# Notebook: nanobody mutants against a cupin-domain protein

The target is the quercetin 2,3-dioxygenase C-terminal cupin domain-containing protein from Flavobacteriia.

Target sequence: MHNDLALDVITFKVANSYKTNYETKENDSNKLIHRAYFKSNVLIVSDAISKDYSQIDTFVIYICTEVFVKVLLENKEYELAMGETILIPASIKKLELVPEKKSKLLEVYL

Starting nanobody, the first template: EVQLQASGGGFVQPGGSLRLSCAASGATSRILVMGWFRQAPGKEREFVSAILVGRIDIHYYADSVKGRFTISRDNSKNTVYLQMNSLRAEDTATYYCAWLILDEDFNLYSYWGQGTQVTVSS

The two are predicted to dock like this:
């Protein structure tokens, strides 16, 4: 048997296909993939939230999957629109996510 | 279904070079990350390099390989490469590629395959 062919697939469906409340808490990281090589969470961002990555030694990737979120880090502001991706370098441990209306991000790190 | 195959490993003297390839077979949606990792015997797996795929690709390197390794990709072949120059004994490891893929419904999939052995001779 080829153990290297084992795939760790986590399927996360958009709200209209599933009940919106079954495992997702707004303004919190909700686990999607936490295996082998990548860890990923989903965030439903309805209010400004602060992130602290002091316990993570690598970069963090955000992908905006619904609407739009501003990423505030240090004295800089970055807009992240639906479909866009931003890398947060490992040296940046704290940031703020600010929505204009309820938005959705994927959060990925190693 | 996506399957990844890393290749290009081998034996090389210190200071030498190798080029690793990681090719995907099967249909792929949107590739977010093409990553290289390595594991030496008795050690934990460590991150080596990655491409974040977007409007502009972002290339990221572990500090231990910056300036010596270059990551690149070929979109037409769904292939990522790792050019490894100025190889050292501590680069000896099994090298693995792992990809993160996003489908049209924003489902995330992680894939990885067998590694390829790199031995910097002593």
């Amino acid at each position: 048997m080829h153990n290297d062919l084992a795939l760790d697939v986590i399927t996360f469906k958009v709200a209209n296909s599933y009940k919106t409340n079954y495992e997702t808490k707004e303004n919190d990281s909700n686990k999607l993939i936490h295996r082998a090589y990548f860890k990923s969470n989903v965030l439903i961002v309805s209010d400004a939230i602060s992130k602290d990555y002091s316990q993570i030694d690598t970069f963090v990737i955000y992908i905006c999957t619904e609407v739009f979120v501003k990423v505030l880090l240090e004295n800089k502001e970055y807009e992240l629109a639906m479909g866009e991706t931003i890398l947060i370098p490992a040296s940046i441990k704290k940031l703020e996510l600010v929505p204009e209306k309820k938005s959705k991000l994927l959060e990925v790190y190693l | 279904e996506v399957q990844l195959q890393a290749s290009g490993g081998g034996f090389v003297q210190p200071g030498g070079s190798l080029r690793l390839s990681c090719a995907a077979s099967g249909a792929t949606s949107r590739i977010l990350v093409m990553g290289w990792f390595r594991q030496a015997p008795g050690k934990e797996r460590e991150f080596v390099s990655a491409i974040l795929v977007g409007r502009i690709d972002i290339h990221y390197y572990a500090d231990s390989v910056k300036g010596r390794f270059t990551i690149s990709r070929d979109n037409s072949k769904n292939t990522v490469y790792l050019q490894m120059n100025s190889l050292r004994a501590e680069d000896t490891a099994t090298y693995y590629c792992a990809w993160l893929i996003l489908d049209e419904d924003f489902n995330l999939y992680s894939y990885w395959g067998q590694g390829t052995q790199v031995t910097v001779s002593s």

A structure prediction model generated every structure and every binding outcome below; none was measured.

## Arg30→Ala with Ile58→Leu

Let's talk about Arg30→Ala in CDR1 and Ile58→Leu in CDR2. Together they hurt predicted binding to the target. In the template, Arg30 hydrogen-bonds to target Thr85 and the backbone of target Gly83, while Ile58 rests against target Leu87. The model finds no reliable placement for the mutant, so its new contacts are unknown. Alanine cannot make arginine's side-chain hydrogen bonds, which may contribute, but the pair is not separated. The template stays.

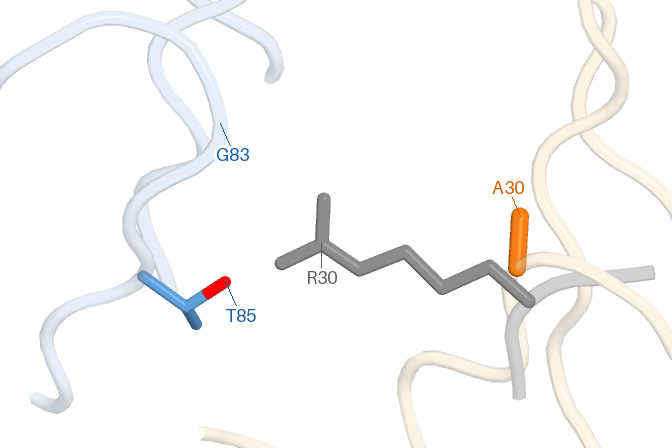
Arg30→Ala laid onto the earlier design's pose, near target Gly83 and Thr85, with the old side chain gray, the new one orange and the target's residues blue. The close-ups each come from a single predicted structure, whose polar contacts are dashed; a bond that most other predictions lack is treated as absent in the text.

## Leu52→Ile with Phe106→Trp

Logged: Leu52→Ile in CDR2 and Phe106→Trp in CDR3. Predicted affinity for the target improved. Residue 52 keeps its packing on target Ile61 and Leu87 after the replacement. Residue 106 keeps target Thr65 and Met82, and as tryptophan also reaches target Gly83. The larger aromatic surface probably helps, though the binder also shifts and the two replacements arrive together. Both are carried into the new template.

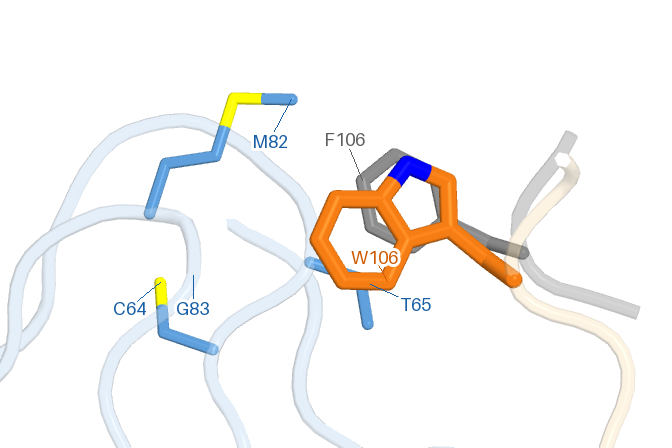
Phe106→Trp beside target Cys64, Thr65, Met82 and Gly83.

## Asn107→Asp with Tyr109→Phe

It is Asn107→Asp and Tyr109→Phe, both in CDR3, whose consequences are reported here: predicted binding holds. In the template both residues pack on target Lys13. In the mutant the binder moves, leaving Asp107 grazing target Lys19 and Phe109 grazing target Ile33. Trading one set of weak edge contacts for another plausibly costs little. The template is unchanged.

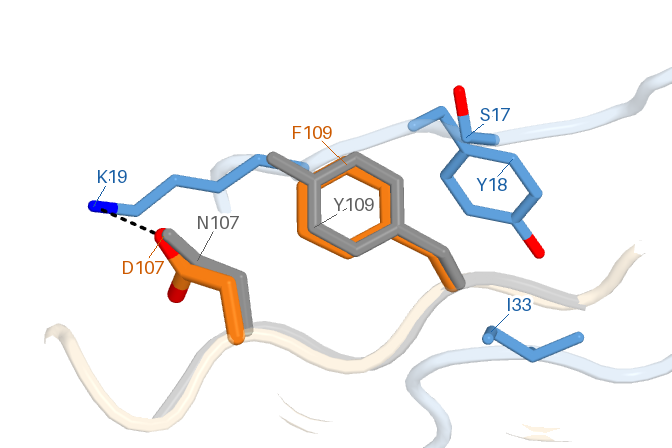
Asn107→Asp and Tyr109→Phe near target Ser17, Tyr18, Lys19 and Ile33, with the old binder laid onto the new pose.

## Leu100→Val with Ser110→Gly

Leu100→Val and Ser110→Gly on the binder, both in CDR3: predicted binding far down vs. the running best. Leu100 sits against target Phe38 and Val108, a greasy patch, whereas Ser110 makes only slight contact with target Phe38. No trustworthy pose emerges for the mutant, so what replaces these contacts cannot be read. Valine is smaller than leucine and may fill the patch less well, but glycine's share is unknown. The template stays.

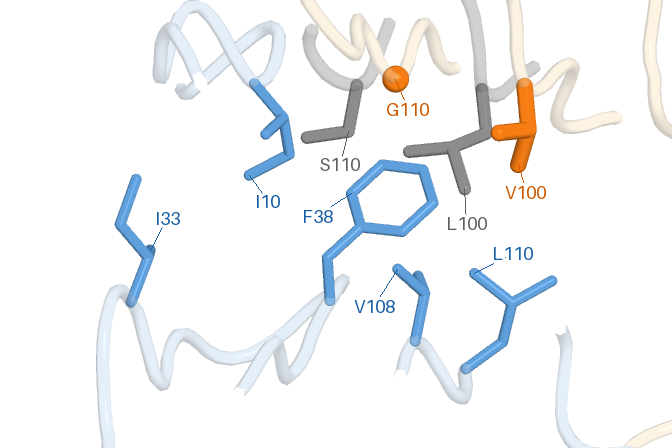
Leu100→Val and Ser110→Gly near target Ile10, Ile33, Phe38, Val108 and Leu110.

## Ile56→Gly with Ser110→Asp

Here Ile56→Gly in CDR2 and Ser110→Asp in CDR3 raise predicted binding. Residue 56 has no steady target contact before or after. Residue 110 changes much more: serine only brushes target Phe38, while aspartate packs on target Ile33 and forms a salt bridge with target Arg35. The pairing of opposite charges is the likeliest source of the gain, although glycine's effect is not isolated. Trp112 gives up its packing on target Ala36 as the pose shifts. Both replacements join the template.

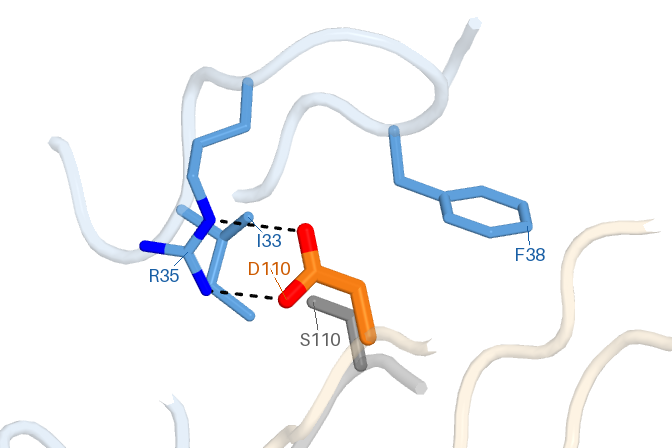
Ser110→Asp beside target Ile33, Arg35 and Phe38.

## Arg30→Asn with Leu102→Ile

If this binder is edited by Arg30→Asn in CDR1 and Leu102→Ile in CDR3, it is expected to bind the target just as strongly. Arg30 again starts with hydrogen bonds to target Thr85 and the Gly83 backbone; Asn30 packs on target Phe12 instead. Residue 102 lightly touches target Ile63 and Leu106 in either form. The new contact at position 30 may offset the lost hydrogen bonds. The template does not change.

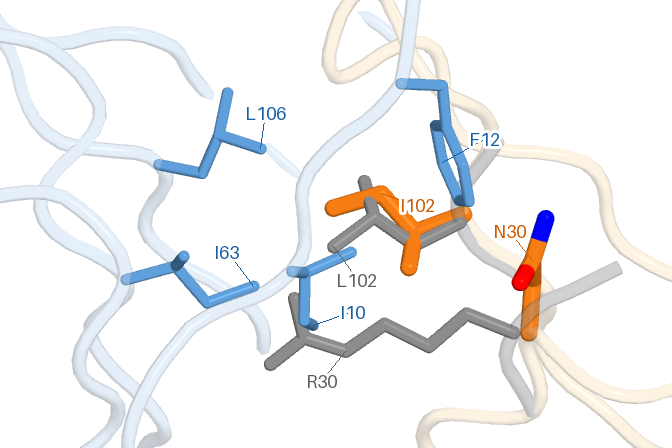
Arg30→Asn and Leu102→Ile near target Ile10, Phe12, Ile63 and Leu106, with the old binder laid onto the new pose.

## Leu108→Ile with Tyr111→Phe

Let's talk about Leu108→Ile and Tyr111→Phe, both in CDR3. They don't change predicted binding to the target. Leu108 packs on target Leu106; Ile108 turns to target Ile33 and Ser40. Residue 111 has no steady contact in either version, and framework Phe37 gains packing on target Phe38. Isoleucine is as greasy as leucine and similar in size, which fits the level result. The template stays.

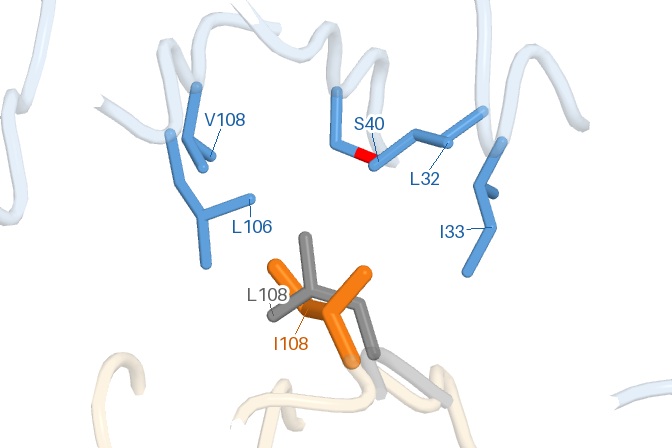
Leu108→Ile near target Leu32, Ile33, Ser40, Leu106 and Val108.

## Ile52→Leu with Tyr109→Phe

Logged: Ile52→Leu in CDR2 and Tyr109→Phe in CDR3. Predicted affinity for the target worsened by a large margin. Ile52 packs on target Phe59, Ile61 and Leu87; Leu52 loses Phe59. Tyr109's slight touch on target Ile33 disappears. Elsewhere, Arg30 loses its hydrogen bond to target Thr85, Arg45 loses one to the backbone of target Ala36, and Phe37 swaps target Tyr37 for Phe38. Leucine's different branching may suit this spot less well, but the wider shift clouds the cause. The template stays.

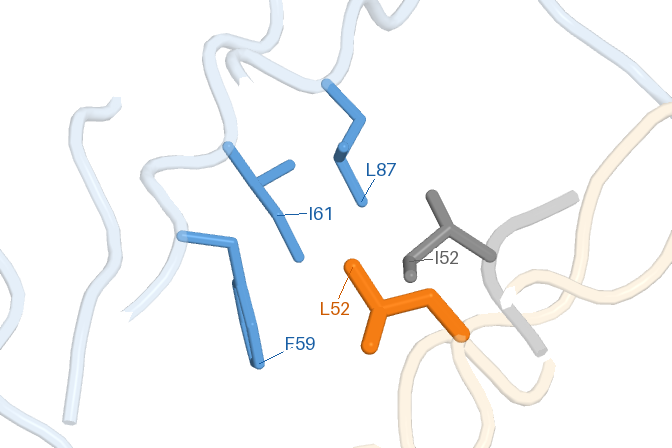
Ile52→Leu beside target Phe59, Ile61 and Leu87.

## Leu102→Ile with Trp106→Tyr

It is Leu102→Ile and Trp106→Tyr, both in CDR3, whose consequences are reported here: predicted binding holds. Ile102 keeps a faint touch on target Leu106 but leaves target Ile63. Trp106 packs on target Thr65, and Tyr106 packs on both Thr65 and Ile63. Tyrosine is still a broad aromatic, which may explain why it serves. Arg30 loses both its hydrogen bonds, to target Thr85 and the Gly83 backbone, without an overall penalty. The template is kept.

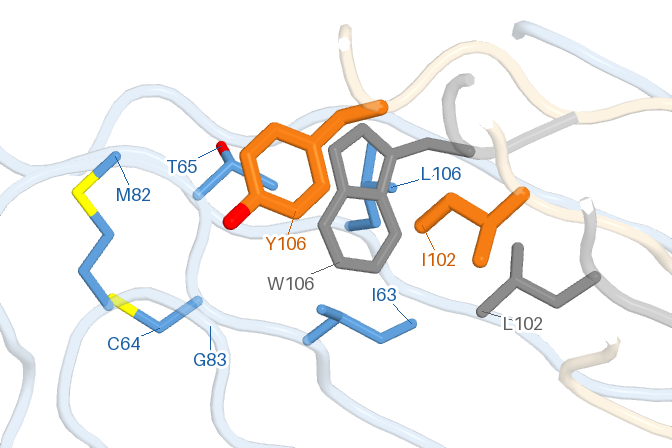
Leu102→Ile and Trp106→Tyr near target Ile63, Cys64, Thr65, Met82, Gly83 and Leu106.

## Leu100→Gln with Asp110→Asn

Leu100→Gln and Asp110→Asn on the binder, both in CDR3: predicted binding far down vs. the running best. Gln100 keeps target Phe38 but loses Val108. Asn110 packs on target Ala36, giving up target Ile33 and the salt bridge with Arg35. Around them, Leu108 loses target Leu106 and Tyr60 loses target Leu87, while Trp106 gains Gly83. A polar side chain in a greasy patch and a missing charge are both plausible causes, and they cannot be separated. The template stays.

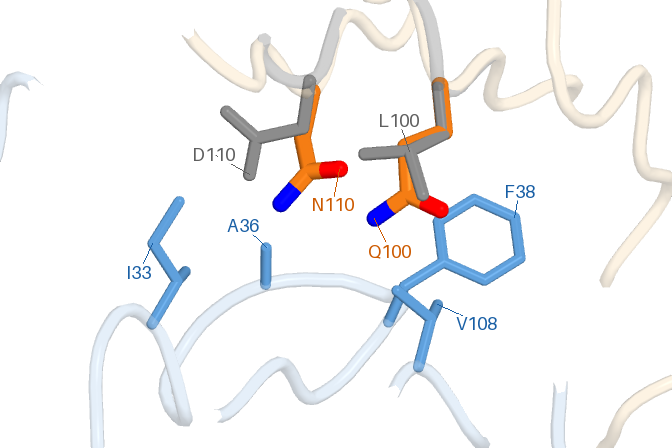
Leu100→Gln and Asp110→Asn near target Ile33, Ala36, Phe38 and Val108, with the old binder laid onto the new pose.

## Asn107→Asp with Asp110→Glu

Here Asn107→Asp and Asp110→Glu, both in CDR3, keep predicted binding steady. Residue 107 has no steady contact before or after. Asp110 trades its packing on target Ile33 and its salt bridge with Arg35 for a different set: Glu110 packs on target Ala36, Tyr37 and Phe38, and its side chain hydrogen-bonds to the backbone of Tyr37 and Phe38. These new contacts may make up for the lost salt bridge. The template is unchanged.

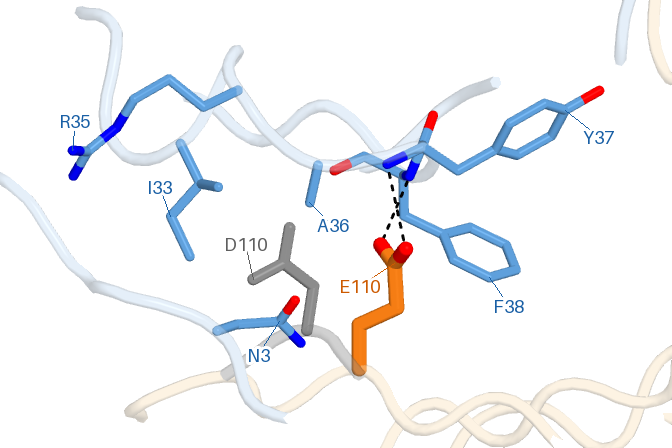
Asp110→Glu near target Asn3, Ile33, Arg35, Ala36, Tyr37 and Phe38.

## Met34→Ala with Leu102→Ile

If this binder is edited by Met34→Ala in CDR1 and Leu102→Ile in CDR3, it is predicted to bind the target more strongly. The contacts do not explain why. Residue 34 has no steady target contact in either form, and Ile102 only skims target Leu106, leaving Ile63. Trp106 gains target Gly83, but Arg30 loses its hydrogen bonds to Thr85 and the Gly83 backbone. Leu102→Ile came with level results in two earlier pairs, which hints that Met34→Ala matters without proving it. Both enter the template.

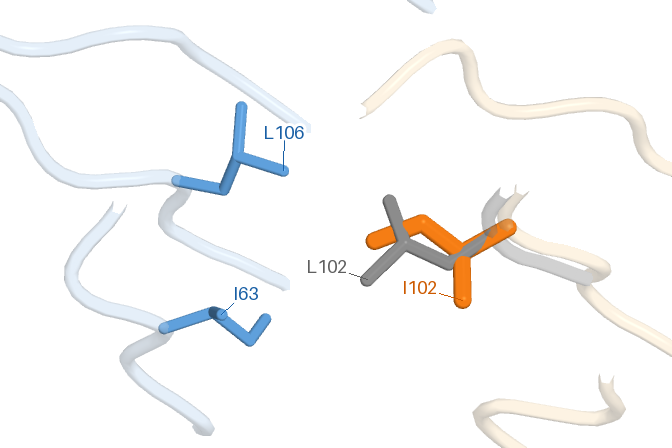
Leu102→Ile beside target Ile63 and Leu106.

## Ile52→Leu with Leu108→Asp

Let's talk about Ile52→Leu in CDR2 and Leu108→Asp in CDR3. They hurt predicted binding to the target badly. Leu52 holds target Ile61 and gains Thr85 but loses Phe59 and Leu87. Asp108 gives up its packing on target Leu106 for a hydrogen bond to Ser40. Placing a charge where a greasy side chain sat is a likely cost, alongside whatever leucine does at 52. Asp110 also loses target Ile33, and Ala98 loses Phe38. The template stays.

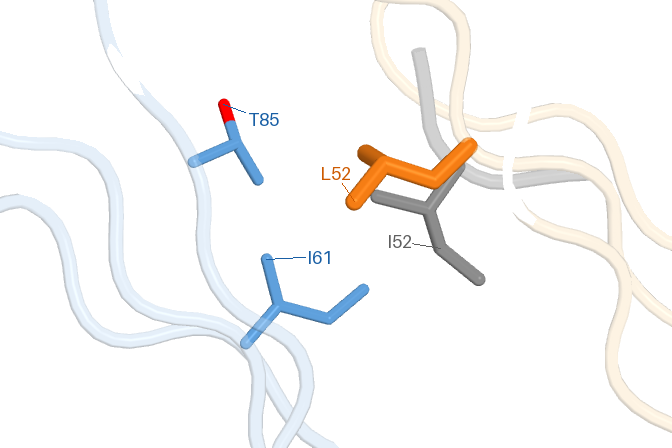
Ile52→Leu beside target Ile61 and Thr85, with the old binder laid onto the new pose.

## Ala98→Phe with Leu100→Ile

Logged: Ala98→Phe and Leu100→Ile, both in CDR3. Predicted affinity for the target worsened sharply. Ala98 nestles against target Tyr37 and Phe38; Phe98 packs on Leu110 instead. Ile100 keeps target Phe38 but loses Val108. Phenylalanine is much bulkier than alanine and probably forces the binder to resettle. Val33 loses target Phe38, and Arg45 loses its hydrogen bond to the Ala36 backbone. The template stays.

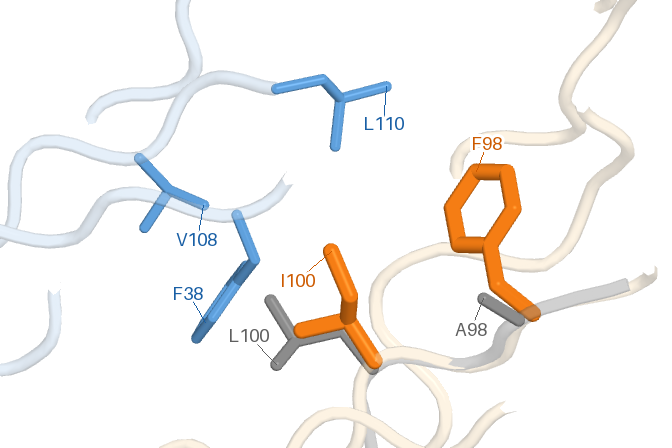
Ala98→Phe and Leu100→Ile near target Phe38, Val108 and Leu110, with the old binder laid onto the new pose.

## Ile52→Leu with Arg55→Asn

It is Ile52→Leu and Arg55→Asn, both in CDR2, whose consequences are reported here: predicted binding worsens. Leu52 keeps target Ile61 and Leu87 and adds Thr85, but again loses Phe59. Arg55 merely brushes target Glu84, and Asn55 has no steady contact. Losing a positive charge near a negative one may add to the cost. The template stays.

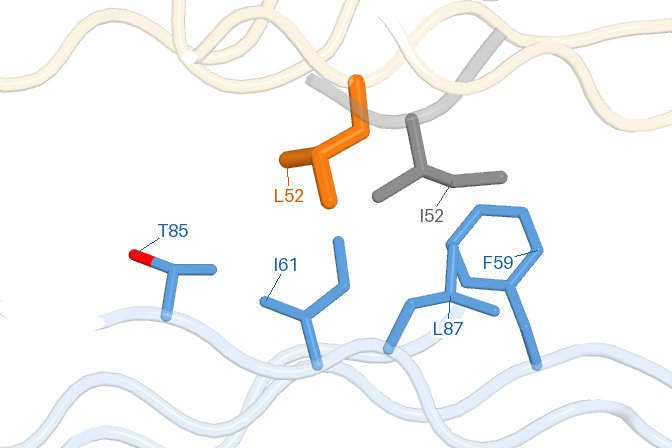
Ile52→Leu beside target Phe59, Ile61, Thr85 and Leu87.

## Trp106→Arg with Leu108→Tyr

Trp106→Arg and Leu108→Tyr on the binder, both in CDR3: predicted binding down vs. the running best. Trp106 packs on target Ile63, Thr65 and Gly83; Arg106 holds no steady contact. Tyr108 keeps target Leu106 and adds Leu32. Several CDR2 contacts rearrange, with Ile52 losing target Phe59. Replacing a broad aromatic with a charged chain is the likelier cost. The template stays.

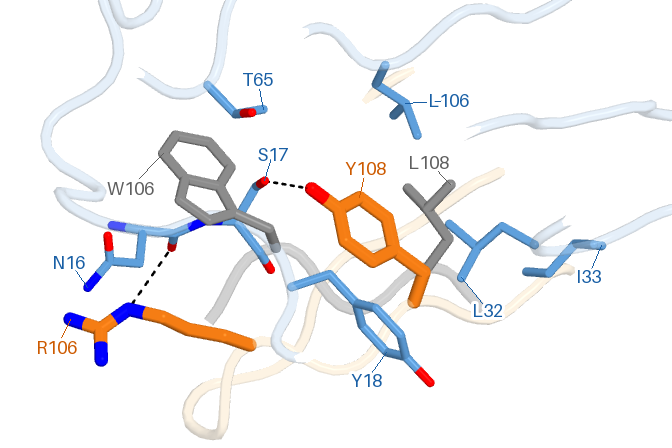
Trp106→Arg and Leu108→Tyr near target Asn16, Ser17, Tyr18, Leu32, Ile33, Thr65 and Leu106, with the old binder laid onto the new pose.

## The best design

The overall best is the template carrying Met34→Ala, Leu52→Ile, Ile56→Gly, Leu102→Ile, Phe106→Trp and Ser110→Asp. It is predicted to bind far better than the starting nanobody.

Final nanobody: EVQLQASGGGFVQPGGSLRLSCAASGATSRILVAGWFRQAPGKEREFVSAIIVGRGDIHYYADSVKGRFTISRDNSKNTVYLQMNSLRAEDTATYYCAWLIIDEDWNLYDYWGQGTQVTVSS

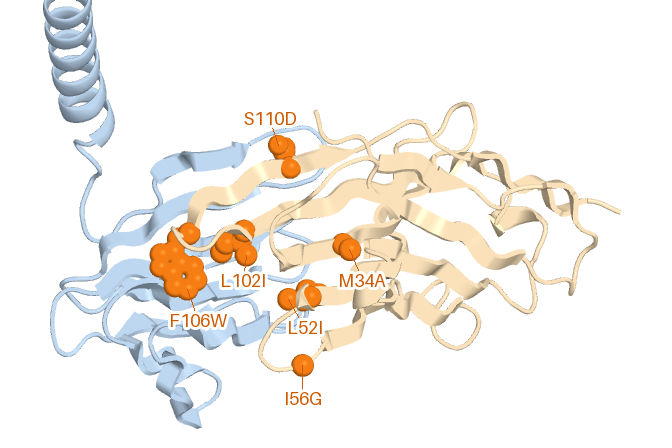
The whole final complex, with the target pale blue, the binder pale orange and the side chains that differ from the start shown as orange spheres.

## What this target wants from a binder

The predictions favor a greasy core with one well-placed negative charge. Leu100 covers target Phe38 and Val108; valine, glutamine and isoleucine there all accompany large losses, though always with a partner replacement. Ile52, against target Phe59, Ile61 and Leu87, looks better than leucine, since every return to leucine scores worse in company. Position 106 favors a broad aromatic: tryptophan or tyrosine serves, while arginine appears in a losing pair. Position 108 accepts leucine or isoleucine, and aspartate there is best avoided. Ala98 probably needs to stay small beside target Tyr37 and Phe38.

At position 110, an acid is favored near target Arg35. Aspartate forms the salt bridge, glutamate holds level by other contacts, and asparagine and glycine occur only in losing pairs. Position 30 is less settled: alanine appears in a losing pair, asparagine in a level one, and the final design does without arginine's hydrogen bonds. The gain that came with Met34→Ala remains unexplained by contacts.